Designing a minibinder against a Chloroflexota nucleotidyltransferase domain protein

The target is a polymerase beta nucleotidyltransferase domain-containing protein from Chloroflexota, possibly just one domain of it.

Target sequence: MQRMSQSSFEQELGHTLEGVRRYHPLRVILFGSFARGDYHAASDVDLVIIKDTDRPFVERIGDVPALCNYAIPLEPLVYTPQEIEQMILRNNPFIEQVLREGKVIYES

Starting binder sequence: SDEEMLKQMREIKAEKKREIREEYPDADLVIVVAEPLLDNNMMRVIAYIGKKNEDKAKVKIYDFDYKDGKYTLIKERVLEVKQ

Nothing here is measured in the laboratory; all structures and effects on binding are computed.

Trial 1 changes the binder's K to D at position 17 and Y to L at position 48. K17, on the helix, forms salt bridges with target D44 and E75; Y48, on the second strand, rests against target I61 and G62. Predicted binding is greatly reduced. The variant cannot be placed reliably, plausibly because D17 brings negative charge toward two acids, though the smaller L48 may contribute.

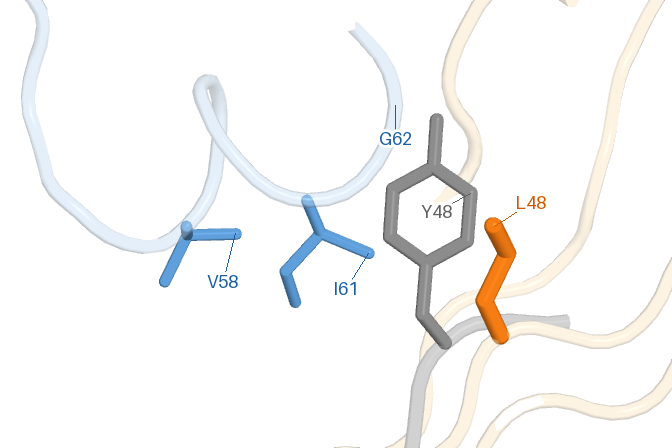
Y to L at position 48 near target V58, I61 and G62, with the old side chain gray, the new one orange and target residues blue. Each close-up shows one of several predicted models, with close polar atoms joined by dashes; a bond that most other predictions lack is treated as absent in the text.

Trial 2 changes E to Q at position 15, a helix site with no persistent target contact. Predicted binding is essentially unchanged, and the starting design remains the incumbent. Q15 makes no lasting contact either, which probably explains the indifference.

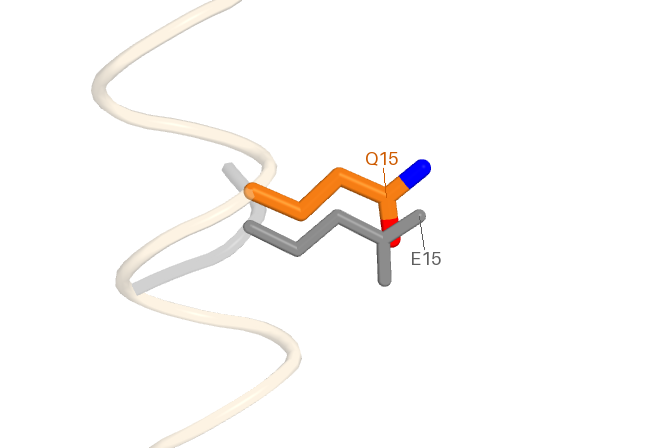
E to Q at position 15, with no target residue close enough to draw.

Trial 3 changes K to Y at position 82, on the fourth strand, where lysine grazes target R55. The change is computed to be unfavorable. Tyrosine is equally peripheral, and the contacts do not explain the loss.

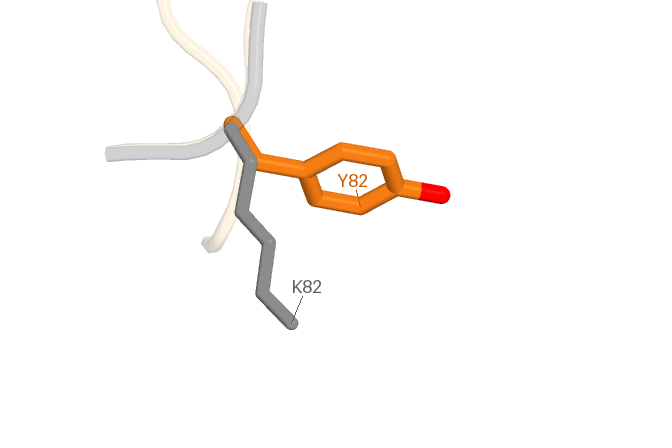
K to Y at position 82, with no target residue in view.

Trial 4 changes V to E at position 33 and Y to H at position 48. V33, on the first strand, lies against target I61, E75 and L77, while Y48 covers target I61 and G62. The pair is far inferior by the score. No dependable binding arrangement emerges. A carboxylate beside hydrophobic groups and another acid is probably costly, but the histidine's effect cannot be separated.

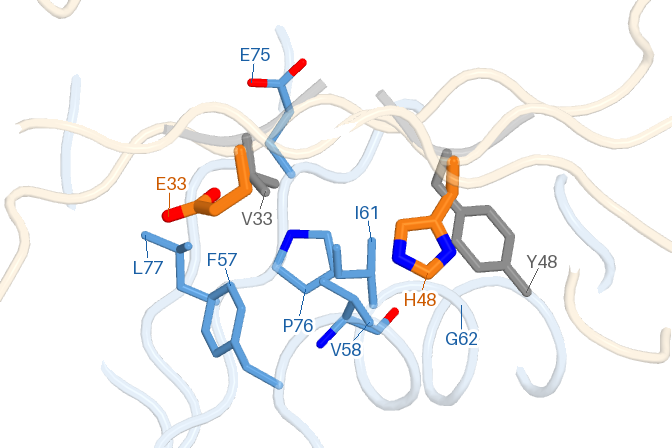
V to E at position 33 and Y to H at position 48, overlaid on the earlier design's pose near target I61, G62, E75 and L77.

Trial 5 changes Y to R at position 48, facing target I61 and G62, and D to R at position 63, a third-strand site without stable target contact. The modelled interface improves, and this design becomes the incumbent. R48 keeps both partners, R63 stays out of steady contact, and binder P36, L38 and N40 gain contacts with target M87, R90 and N92, respectively. Arginine's long chain may preserve packing while added positive charge suits an acidic surface, but neither change can be credited alone.

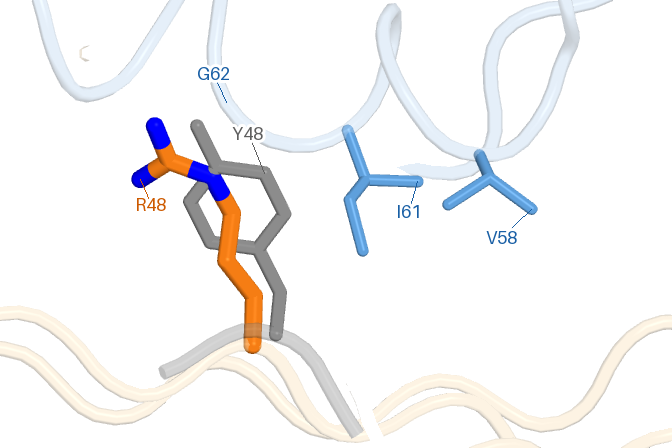
Y to R at position 48, beside target V58, I61 and G62.

Trial 6 changes K to E at position 13 and L to Y at position 29. The helix residue K13 pairs with target D46 and E75; L29, on the first strand, touches target Y70. Predicted binding is reduced. Y29 retains that contact, whereas E13 loses both salt bridges and sits near target E75, making charge repulsion a likely cause.

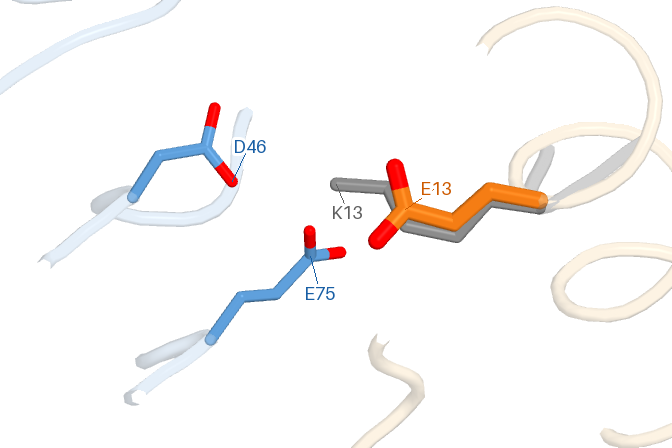
K to E at position 13, beside target D46 and E75.

Trial 7 changes R to H at position 21, a helix site lacking steady contact, and I to L at position 31, where the first strand meets target I61 and P65. The combination is predicted to be damaging. L31 keeps those partners and adds target E75, while nearby contacts are both gained and lost. No clear cause stands out.

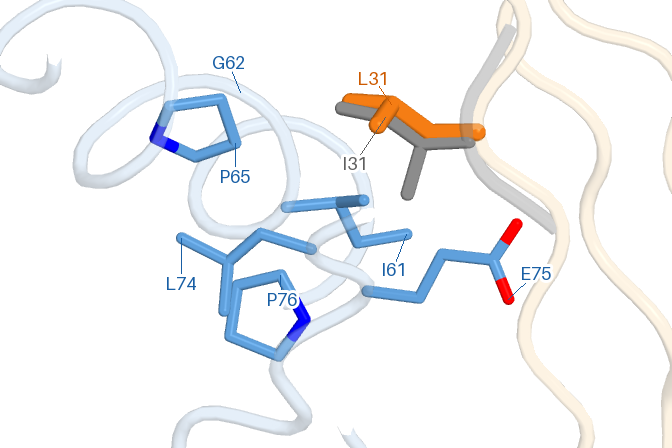
I to L at position 31, among target I61, P65 and E75.

Trial 8 changes P to L at position 36, at the end of the first strand, where proline contacts target M87 and F94. Predicted binding is improved, and the change is carried forward. L36 sits against target P93 and F94 and makes a backbone hydrogen bond to target N92. Leucine offers a larger hydrophobic side chain and a less constrained backbone, which together seem to outweigh the loss of binder N40's hydrogen bonds.

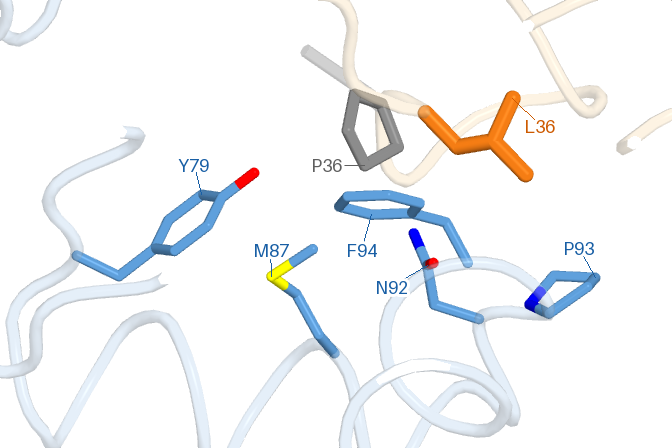
P to L at position 36, among target M87, N92, P93 and F94.

Trial 9 changes L to F at position 37 and Q to M at position 83, loop residues that only brush target N92 and Y70, respectively. The variant is inferior by the score. F37 remains marginal and M83 has no lasting contact. Binder I31, E35 and R44 lose some packing, so the cost may be indirect.

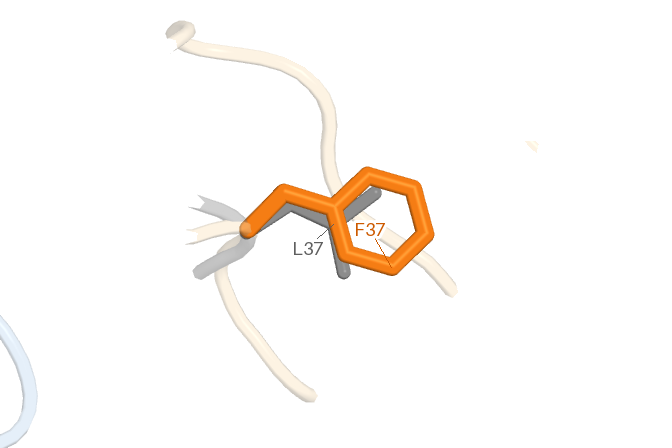
L to F at position 37, with no target residue near enough to show.

Trial 10 changes M to Y at position 9 and I to Q at position 46. M9, on the helix, touches target F94; I46, on the second strand, nestles against target F57, V58 and I61. The modelled interface deteriorates sharply. Y9 keeps its partner, but Q46 loses target F57. A polar amide probably suits this hydrophobic patch poorly, although lost contacts at binder M5 and L6 suggest the tyrosine may also disturb the helix's fit.

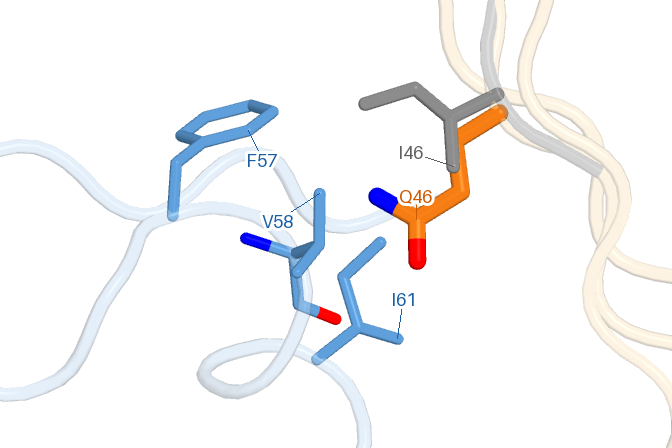
I to Q at position 46, against target F57, V58 and I61.

Trial 11 changes K to D at position 13, the partner of target D46 and E75, and Q to W at position 83, which skims target Y70. This is computed to be strongly unfavorable. The binder's placement becomes uncertain. As in trial 6, an acid replacing a lysine that faces acids is the likely problem, though neither trial isolates it.

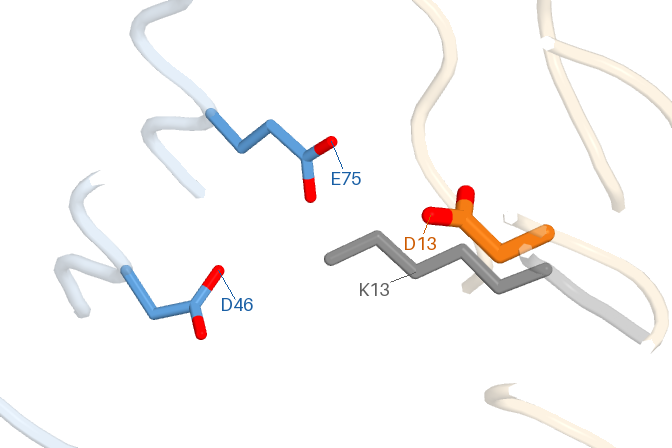
K to D at position 13, beside target D46 and E75.

Trial 12 changes V to K at position 33, which contacts target I61, E75 and L77, and V to M at position 59, where the third strand touches target V58. The pair is predicted to be severely damaging. No reliable complex is obtained. Together with trial 4, this suggests that position 33 prefers a compact nonpolar group to either charge, although both trials include a second change.

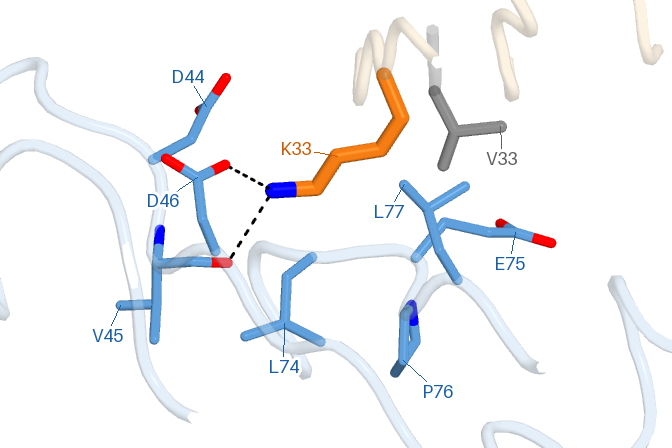
V to K at position 33, near target D46, E75, P76 and L77.

Trial 13 changes M to T at position 5 and I to V at position 61. Binder M5, on the helix, leans on target P93, and binder I61, on the third strand, just reaches target V58. Both together are predicted to be tolerated, but the incumbent stays. The shorter residues touch those partners only lightly, suggesting that these contacts contribute little.

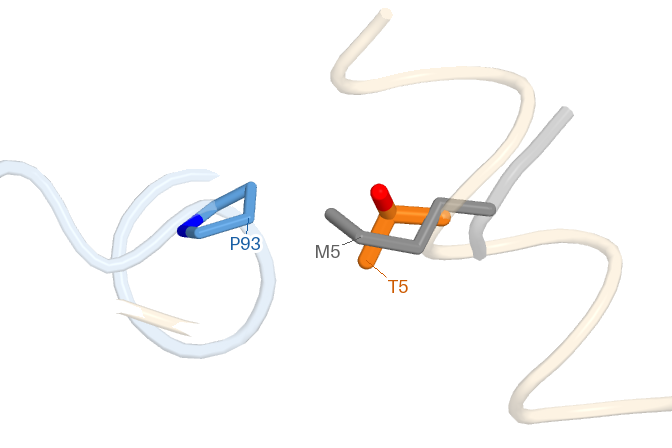
M to T at position 5, beside target P93.

Trial 14 changes D to T at position 2, where the helix meets target P93, and R to Q at position 48, over target I61 and G62. Predicted binding is sharply reduced. T2 keeps its contact, but Q48 hardly reaches its partners. Lost coverage at position 48 is the likelier explanation.

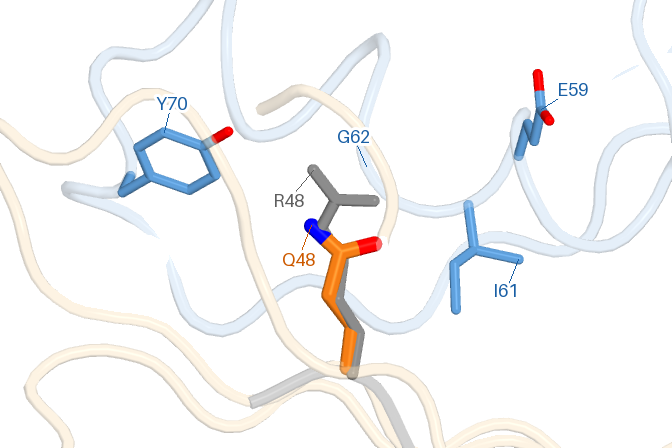
R to Q at position 48, near target E59, I61 and G62.

Trial 15 changes L to W at position 29 and E to H at position 35, both on the first strand. L29 touches target Y70; E35 contacts target F57 and L77 and hydrogen bonds to target Y79. The variant is superior by the score and becomes the incumbent. Both residues keep those interactions, H35 adds target F94, and binder N40 gains hydrogen bonds to the target backbone at R90 and N91. Histidine may fit these aromatic surroundings better than a carboxylate, and tryptophan offers more surface, but their shares are unresolved.

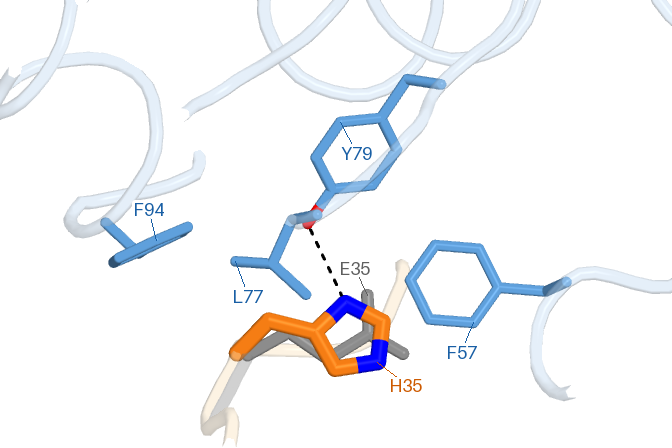
E to H at position 35, among target F57, L77, Y79 and F94.

Trial 16 changes R to W at position 48, again over target I61 and G62. Predicted binding is about unchanged, so arginine stays. W48 retains both contacts and adds target E59, suggesting that reach and bulk can serve here without positive charge.

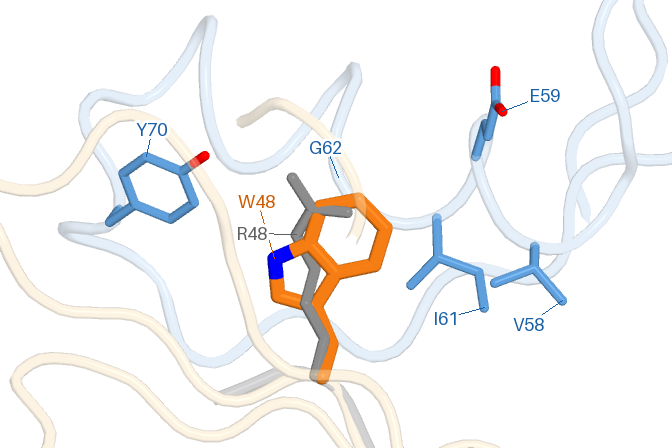
R to W at position 48, near target E59, I61 and G62.

Trial 17 changes L to N at position 6, a helix residue lying against target P93, F94 and Q97. The change is computed to be roughly neutral and is not kept. N6 hydrogen bonds to target Q97 and the backbone of target P93, perhaps compensating for lost hydrophobic packing.

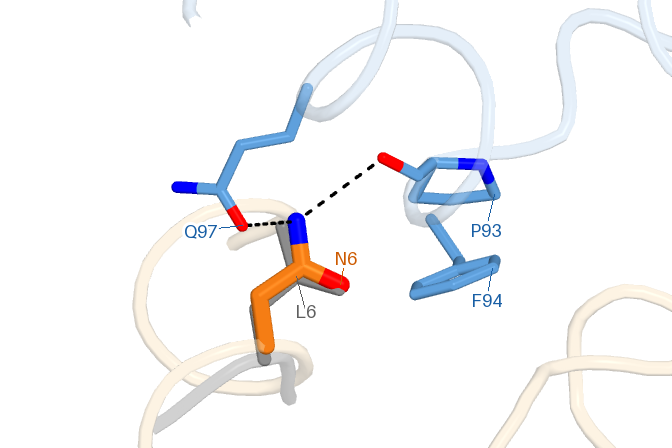
L to N at position 6, beside target P93, F94 and Q97.

The best design comes from trial 15 and carries W29, H35, L36, R48 and R63. Its predicted binding is greatly improved over the start, and its interface is modelled with confidence.

Final binder sequence: SDEEMLKQMREIKAEKKREIREEYPDADWVIVVAHLLLDNNMMRVIARIGKKNEDKAKVKIYRFDYKDGKYTLIKERVLEVKQ

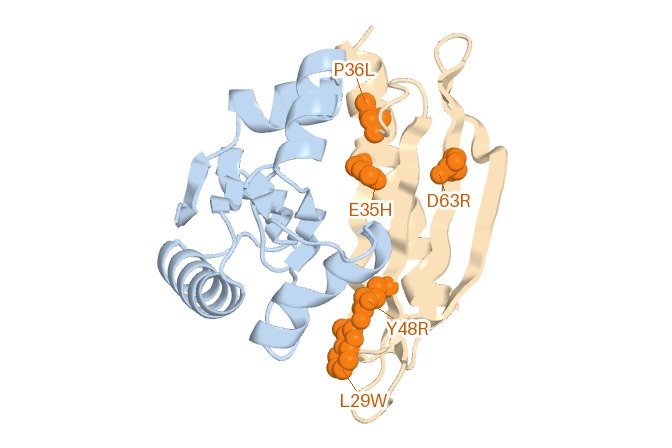
The final complex, with the target pale blue, the binder pale orange and side chains that differ from the start as orange spheres.

The predictions favor a binder that combines charge pairing with hydrophobic coverage. Binder K13 and K17 supply positive charge to target D44, D46 and E75. Nonpolar binder I31, V33 and I46 cover the target surface around F57, V58, I61, P65 and L77, flanked by W29 and a long or bulky residue, R or W, at position 48. Around target Y79 and F94, the favored combination is a hydrogen-bonding ring at binder position 35 and leucine at 36.

The predictions argue against acids at binder positions 13 and 17, either charge at 33, a polar amide at 46 and smaller side chains at 48, though each of these warnings is inferred from paired changes.